A binder for this site on a Clostridioides difficile sigma factor faces a mixed chemical problem: acidic side chains, which are costly to pull out of water, lie close to oily ones, which are better covered. The binder here is a nanobody, with three binding loops, CDR1 to CDR3. All structures and changes in binding described below come from computation, not measurement.

Target: MDKNKMLKTLVRKAQSGDELAFNDILNVLDKEIKINASIYAKYLEGIFEKDDLIAEAQAGLWKSIMNYKIEIEYVSAYFQKVIKNNILRLVNKSKTQKFTNEILVLNK

Starting nanobody: QVQLQESGGGLVQPGGSLRLSCAASGRTSSNRAGGWFRQAPGKGREFVASISKLFGSTDYTDSVKGRFTISRDNAKNTMYLQMNNLKPEDTATYYCARDRTVVRSRNEGAYGHWGQGTQVTVSS

Predicted complex (target, then binder):
């Protein structure tokens, strides 16, 4: 089955308010979410933990689905970028008072 | 590590009301789902209610539907359980809990952080 085609279908269902469709998207992307969370968990500081990275990626996916009509041809690649960016954002937030462009540059 | 603290428990007569609060330390915003569980003496801990911040959706065990309302104040990072028309069988220690993910669950094992518990006693 074409993962990209399946994700496009699920996105349209989730946009119409189908929570089960969003849960299905999370299941399809579970490996990608967990891999990125595991890679970046060692950089977390303060009171955050790996499960916070997972949840932040999941929330970012929801926002990207609901705030935009997704007509992109490579939905799977787009969602992988959303996952990584939201995980990195929380990692940077966990490092005390200030983000720096150096942290964001090092992860590009 | 985030710590959860329940408050608002106490002794109330049947038919009365209580509002439980669950405050998270550190004032860290979180998209993780939340839940309330309860444990009566000599019994296992049972699901009461859950809420998804992301969807705004809620779930309740059958015995509390229409009487209990779970809610969140995102600005205060606090979760609530409004308990109306309380009955003696609602007597228990009530625990708030934070799900590992954004998806709410009835399953105790889905929750990674637990409060210390607050006692609710419904008695004449």
């Amino acid at each position: 089955m074409d993962k990209n085609k399946m994700l496009k279908t699920l996105v349209r269902k989730a946009q119409s308010g189908d929570e089960l469709a969003f849960n299905d998207i999370l299941n399809v992307l579970d490996k990608e979410i967990k891999i990125n969370a595991s890679i970046y968990a060692k950089y977390l500081e303060g009171i955050f933990e790996k499960d916070d990275l997972i949840a932040e990626a999941q929330a970012g996916l929801w926002k990207s689905i609901m705030n935009y009509k997704i007509e992109i041809e490579y939905v799977s690649a787009y969602f992988q970028k959303v996952i990584k960016n939201n995980i990195l954002r929380l990692v940077n937030k966990s490092k005390t008072q200030k983000f720096t462009n150096e942290i964001l540059v090092l992860n590009k | 590590q985030v710590q959860l603290q329940e408050s608002g428990g106490g002794l109330v007569q049947p038919g009365g009301s209580l509002r439980l609060s669950c405050a998270a330390s550190g004032r860290t915003s979180s998209n993780r789902a939340g839940g309330w569980f309860r444990q009566a003496p000599g019994k296992g801990r049972e699901f009461v209610a859950s809420i998804s911040k992301l969807f705004g959706s809620t779930d309740y065990t059958d015995s509390v539907k229409g009487r209990f309302t779970i809610s969140r104040d995102n600005a205060k990072n606090t979760m609530y359980l409004q308990m109306n028309n309380l009955k003696p069988e609602d007597t228990a220690t009530y625990y708030c809990a934070r799900d590992r993910t954004v998806v709410r669950s009835r399953n105790e094992g889905a929750y990674g952080h637990w409060g210390q518990g607050t006692q609710v006693t419904v008695s004449s």

Numbering is sequential along each chain, not by an antibody scheme. Every replacement is in the nanobody, and each mutant is made from and compared with the running best, initially the starting design.

## Mutant 1

In CDR1, N31 rests on target A59, while R32 forms salt bridges with target E49 and D52 and touches A55. What follows from N to K at position 31 and R to Y at position 32?

Prediction: The mutant ranks far lower. K31 pairs with target E56 and Y32 hydrogen-bonds to D52, but the salt bridges at 32 disappear, as does binder R100's with target D51. Hydrogen bonding probably substitutes poorly for charge here.

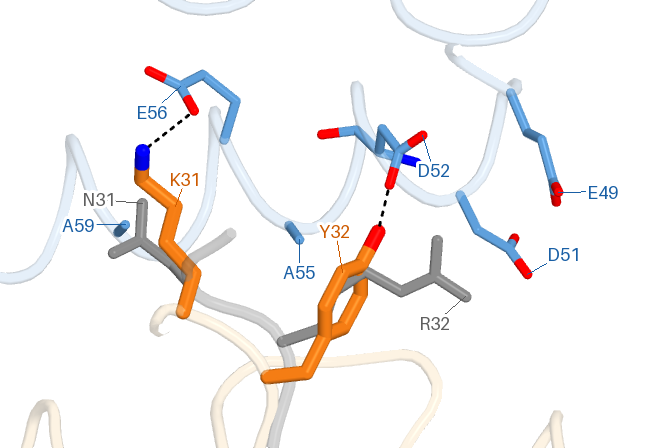
R to Y at 32 and N to K at 31 near target E49, D52 and E56, with old side chains gray, new ones orange and target residues blue. Throughout, dashed lines are the polar contacts of just the one model drawn; the text follows the consensus of the predictions, so the two can differ.

## Mutant 2

Binder G26 grazes target I47, R32 pairs with E49 and D52, F55 (CDR2) covers E19, F22 and W62, and T101 (CDR3) meets Q58. How do G to E at position 26, R to E at 32, F to L at 55 and T to N at 101 fare?

Prediction: Computed affinity falls steeply, and no reliable pose emerges. E32 would face like charges, a plausible but unisolated cause.

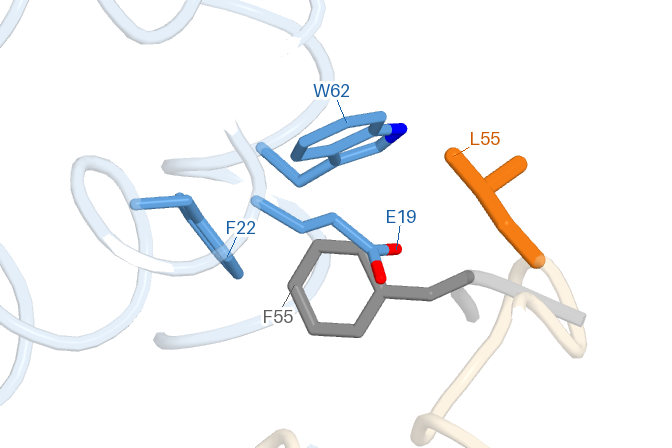
F to L at 55 beside target E19, F22 and W62.

## Mutant 3

Binder G26 brushes target I47, S57 hydrogen-bonds to E19, R100 pairs with D51, and V102 lies against A55 and Q58. What about G to K at position 26, S to D at 57, R to V at 100 and V to R at 102?

Prediction: This is expected to be a much weaker binder, with no dependable placement. D57 may repel target E19, and R102 may crowd the helix.

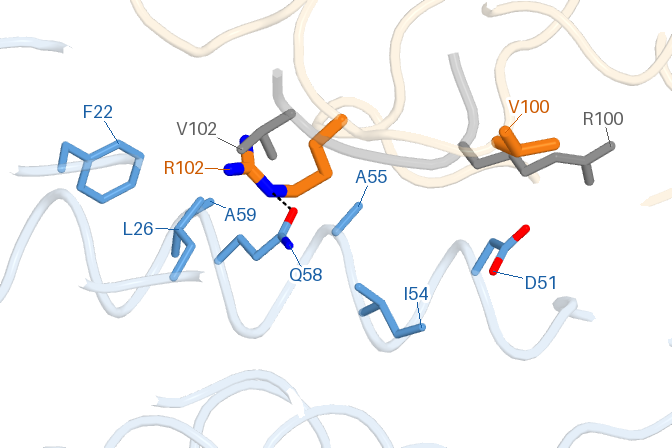
V to R at 102 and R to V at 100 near target D51, A55 and Q58.

## Mutant 4

Binder R32 and R98 both pair with target D52, G26 skims I47, and S30 has no steady partner. Consider G to R at position 26, S to G at 30, R to S at 32 and R to G at 98: what results?

Prediction: The set is computed to be highly unfavorable, leaving the pose uncertain. Removing both arginines probably leaves the acids uncompensated.

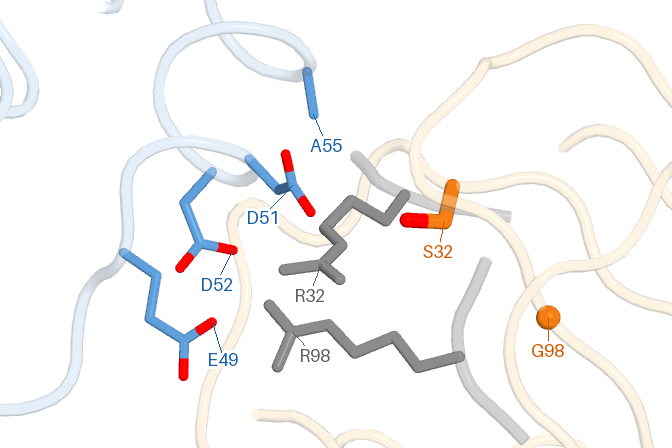
R to S at 32 and R to G at 98 near target E49, D51 and D52.

## Mutant 5

Binder G26 hardly reaches target I47, and R100 pairs with D51. What do G to F at position 26 and R to S at 100 do?

Prediction: Together they are predicted to be neutral, so neither is kept. F26 rests on target I47 and S100 hydrogen-bonds to D51. Either the salt bridge is dispensable or the new packing offsets its loss.

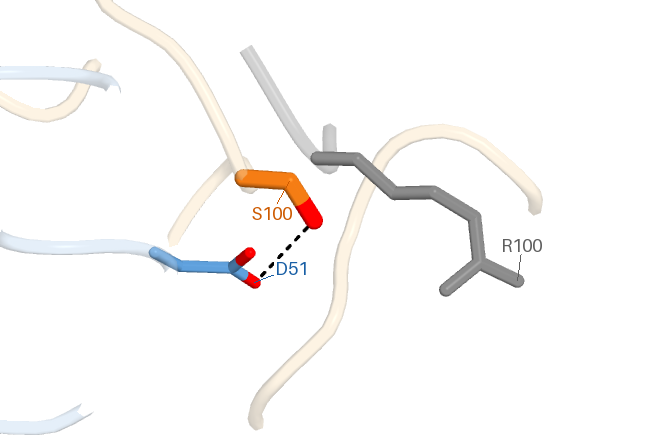
R to S at 100 beside target D51.

## Mutant 6

Binder L54 and F55 cover target F22 and W62, N31 touches A59, and R100 pairs with D51. How do N to S at position 31, L to P at 54, F to V at 55 and R to T at 100 compare?

Prediction: They rank far lower and yield no trustworthy pose. Proline may distort CDR2, and valine may fall short of the target's rings.

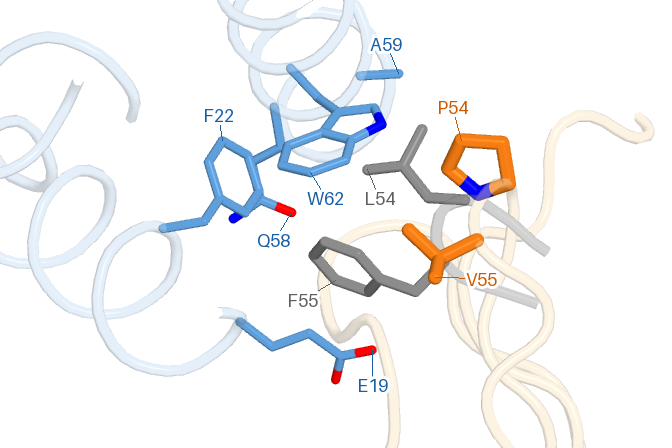
F to V at 55 and L to P at 54, laid onto the earlier pose near target F22 and W62.

## Mutant 7

Binder S30 lacks a steady contact, N31 meets target A59, and L54 and F55 cover F22 and W62. What comes of S to F at position 30, N to I at 31, L to D at 54 and F to R at 55?

Prediction: The combination is predicted to be strongly deleterious, and its placement is unresolved. Burying charges against aromatic rings is a likely cost.

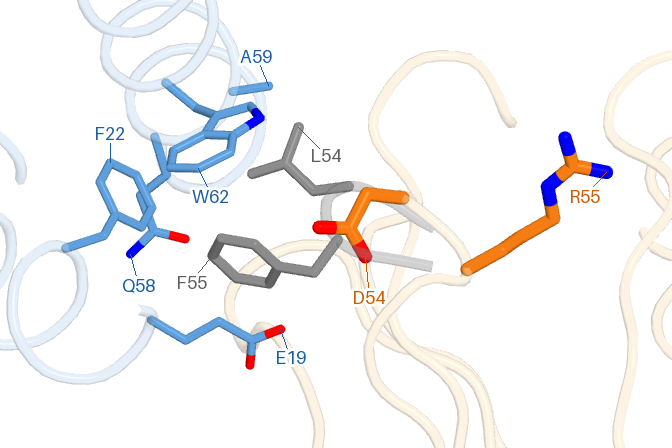
F to R at 55 and L to D at 54, overlaid on the earlier pose by target F22 and W62.

## Mutant 8

A110 in CDR3 makes no lasting target contact. What does A to R at position 110 do?

Prediction: Expected affinity holds steady, and the replacement is dropped. R110 finds no partner either, suggesting that added charge does little away from the acids.

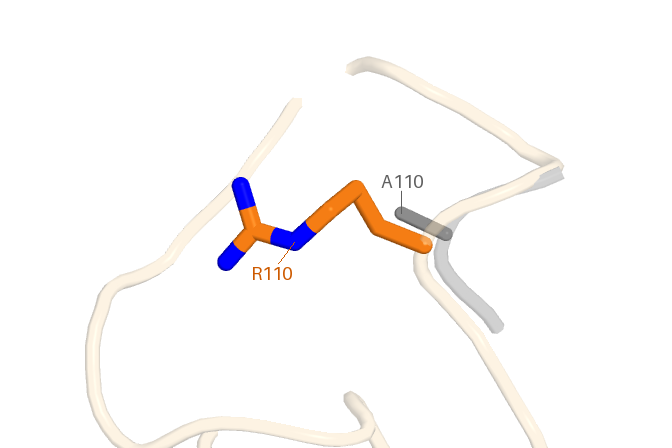
A to R at 110, with no target residue near enough to draw.

## Mutant 9

Binder R32 and R100 pair with target acids, L54 covers F22, A59 and W62, and R104 grazes E19. Where do R to K at position 32, L to G at 54, R to P at 100 and R to L at 104 lead?

Prediction: Modelled affinity falls sharply, with no credible pose. Lost packing at 54 or a backbone constrained by P100 could be responsible.

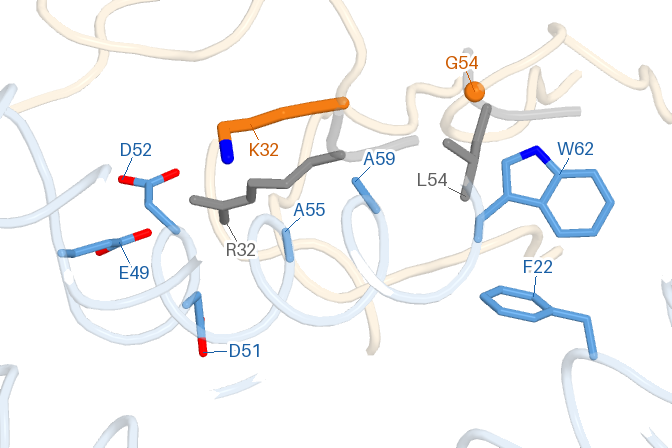
R to K at 32 and L to G at 54, placed on the earlier pose near target E49, D52 and W62.

## Mutant 10

Binder S57 hydrogen-bonds to target E19, and R98 pairs with D52. What follows from S to N at position 57 and R to Y at 98?

Prediction: This is expected to be a weaker binder. N57 keeps the hydrogen bond while Y98 has no steady contact, so the missing salt bridge is the likelier cause, despite a new bond between binder N31 and target E56.

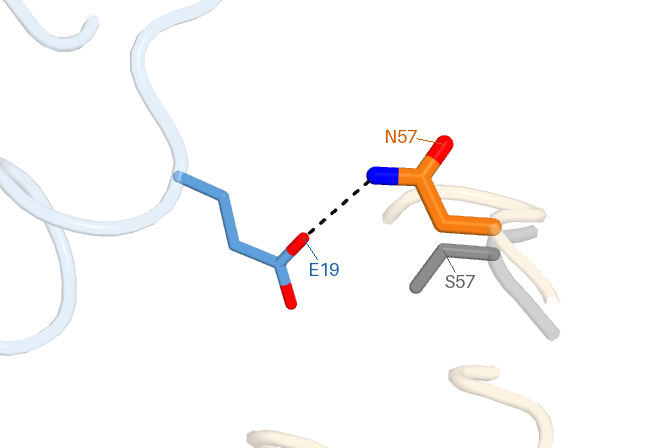
S to N at 57 beside target E19.

## Mutant 11

Binder R32 pairs with target E49 and D52 and touches A55. What does R to K at position 32 do alone?

Prediction: It is predicted to be beneficial and gives the new running best. K32 keeps those contacts and also nestles against target D51 and D52, perhaps because lysine is slimmer. Mutant 9 therefore probably suffered from its other replacements.

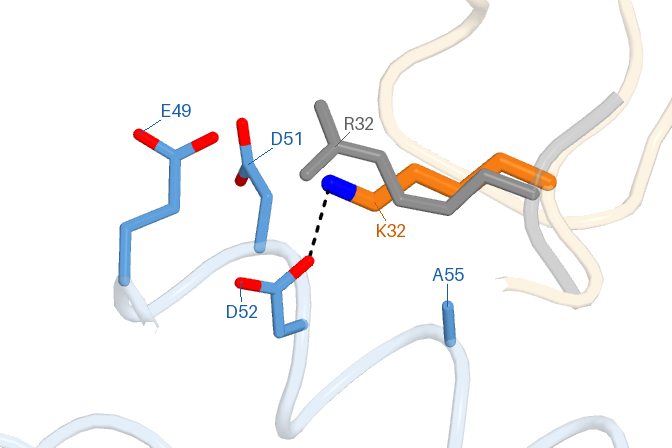
R to K at 32 among target E49, D51, D52 and A55.

## Mutant 12

Binder K32 sits among those acids, F55 covers target E19, F22 and W62, T101 meets Q58, and V103 touches N23. How do K to R at position 32, F to L at 55, T to G at 101 and V to L at 103 fare?

Prediction: The mutant ranks higher, and all four carry forward. R32 retains the salt bridges, L55 keeps phenylalanine's partners, and G101 makes only glancing contact. L103 reaches target F22, N23 and L26, while binder V102 gains F22 and A59. Fuller hydrophobic packing may explain the gain, though no replacement is isolated.

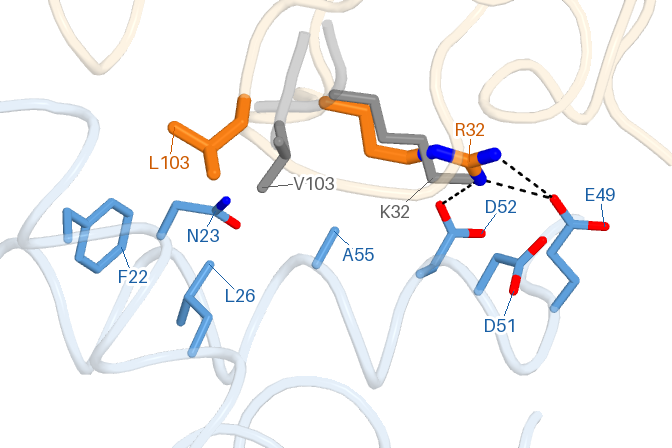
K to R at 32 and V to L at 103 near target E49, D52, F22 and L26.

## Mutant 13

Binder R32 pairs with target E49 and D52, and L103 covers F22, N23 and L26. What about R to S at position 32 and L to Q at 103?

Prediction: The pair is computed to be very unfavorable, with no convincing pose. Charge pairing and oily packing probably suffer together.

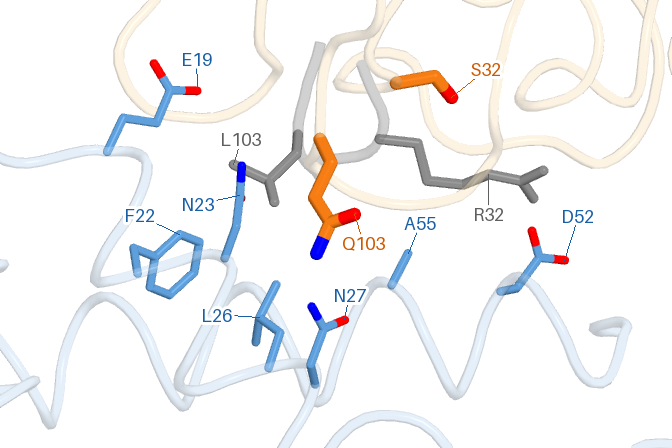
L to Q at 103 and R to S at 32 near target F22, L26 and D52.

## Mutant 14

Binder S30 and G34 lack steady contacts, N31 touches target A59, and G101 skims A55 and Q58. What results from S to I at position 30, N to Y at 31, G to M at 34 and G to S at 101?

Prediction: The ranking barely moves, and the running best stands. Y31 spreads over target E56, A59 and K63, hydrogen-bonding to K63, and S101 bonds to Q58; I30 and M34 find no partners. Lost packing by binder V102 and H113 may cancel the gains.

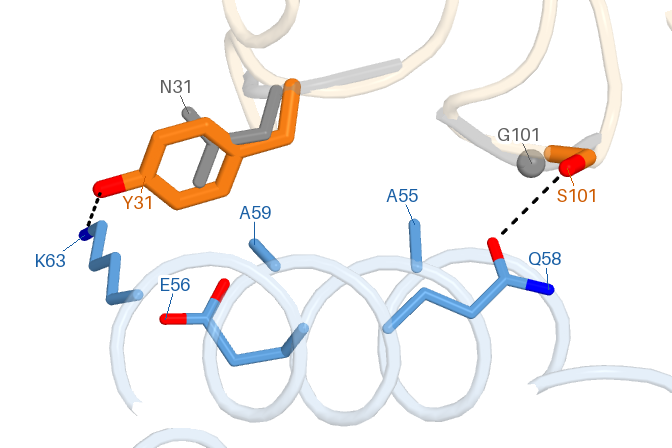
N to Y at 31 and G to S at 101 near target E56, Q58 and K63.

## Mutant 15

In CDR3, D99 has no steady partner, and H113 touches and hydrogen-bonds to target E49. What do D to S at position 99 and H to N at 113 do?

Prediction: Computed affinity rises, making this the running best. N113 keeps the hydrogen bond, S99 stays out of contact, and binder R32 adds a salt bridge to target D51. Removing a negative charge near the acids may help, though the two effects are not separated.

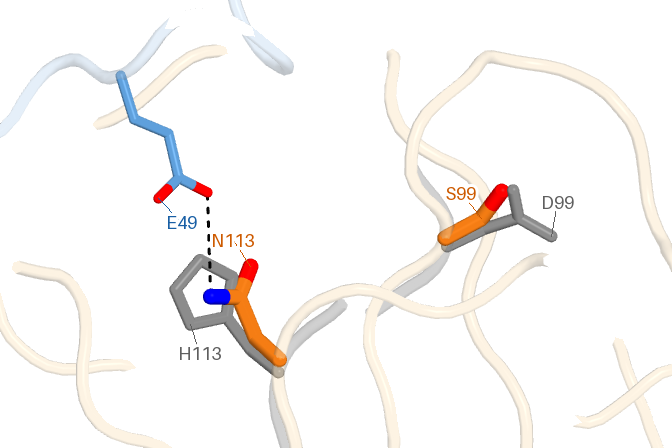
H to N at 113 and D to S at 99, with target E49.

## Mutant 16

Binder G26 grazes target I47, and L55 covers E19, F22 and W62. How do G to A at position 26 and L to G at 55 compare?

Prediction: A much weaker binder is expected. A26 meets target I47, but G55 only brushes W62; binder V102 loses F22, and N113 its bond to E49. Uncovering the aromatic patch is the probable cost.

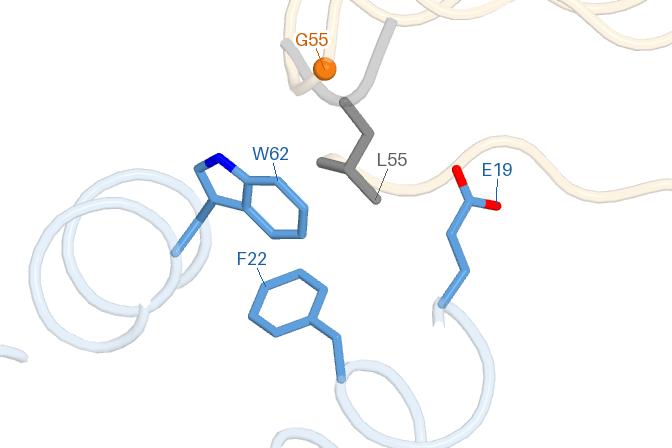
L to G at 55 beside target E19, F22 and W62.

## Mutant 17

Binder S99 lacks a partner, G101 skims target A55 and Q58, L103 covers F22, N23 and L26, and N113 bonds to E49. What comes of S to L at position 99, G to S at 101, L to V at 103 and N to H at 113?

Prediction: The mutant ranks lower. L99 has no steady contact, and S101 and H113 hydrogen-bond to target Q58 and E49, but V103 reaches only F22. Binder R32 and V102 also lose packing, so a looser fit may be responsible.

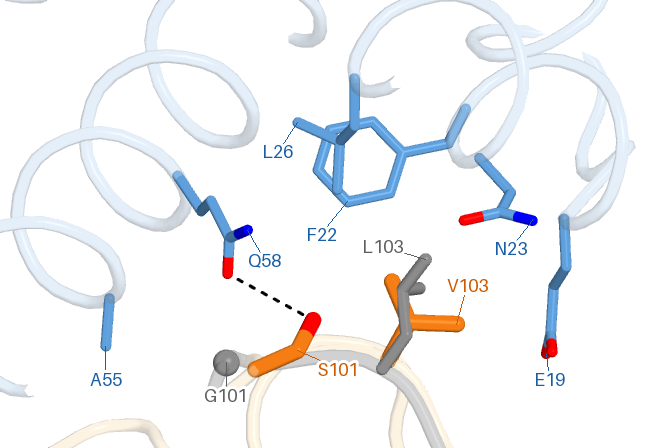
L to V at 103 and G to S at 101 near target F22, L26 and Q58.

## What this target wants

Mutant 15 is the best overall and ranks far above the start, with a confidently modelled interface. It carries F to L at position 55, D to S at 99, T to G at 101, V to L at 103 and H to N at 113.

Final nanobody: QVQLQESGGGLVQPGGSLRLSCAASGRTSSNRAGGWFRQAPGKGREFVASISKLLGSTDYTDSVKGRFTISRDNAKNTMYLQMNNLKPEDTATYYCARSRGVLRSRNEGAYGNWGQGTQVTVSS

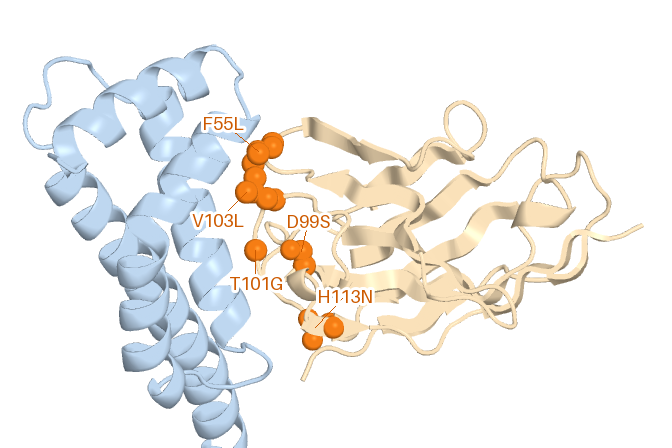
The final complex, with the target pale blue, the binder pale orange and side chains differing from the start as orange spheres.

The predictions favor positive charge facing target E49, D51 and D52: arginine or lysine at binder position 32 and arginine at 98, with 100 apparently more tolerant. They favor hydrophobic side chains at binder positions 54, 55, 102 and 103, covering target F22, L26, A59 and W62, with leucine reaching further than valine at 103. Hydrogen-bonding groups at binder positions 57 and 113 suit target E19 and E49.

Mostly on the evidence of combined replacements, the predictions disfavor losing the charge at 32 or 98, and putting glycine, proline or charged groups at 54 or 55. Extra contacts from 26 or 31 and extra charge at 110 bring no clear computed gain.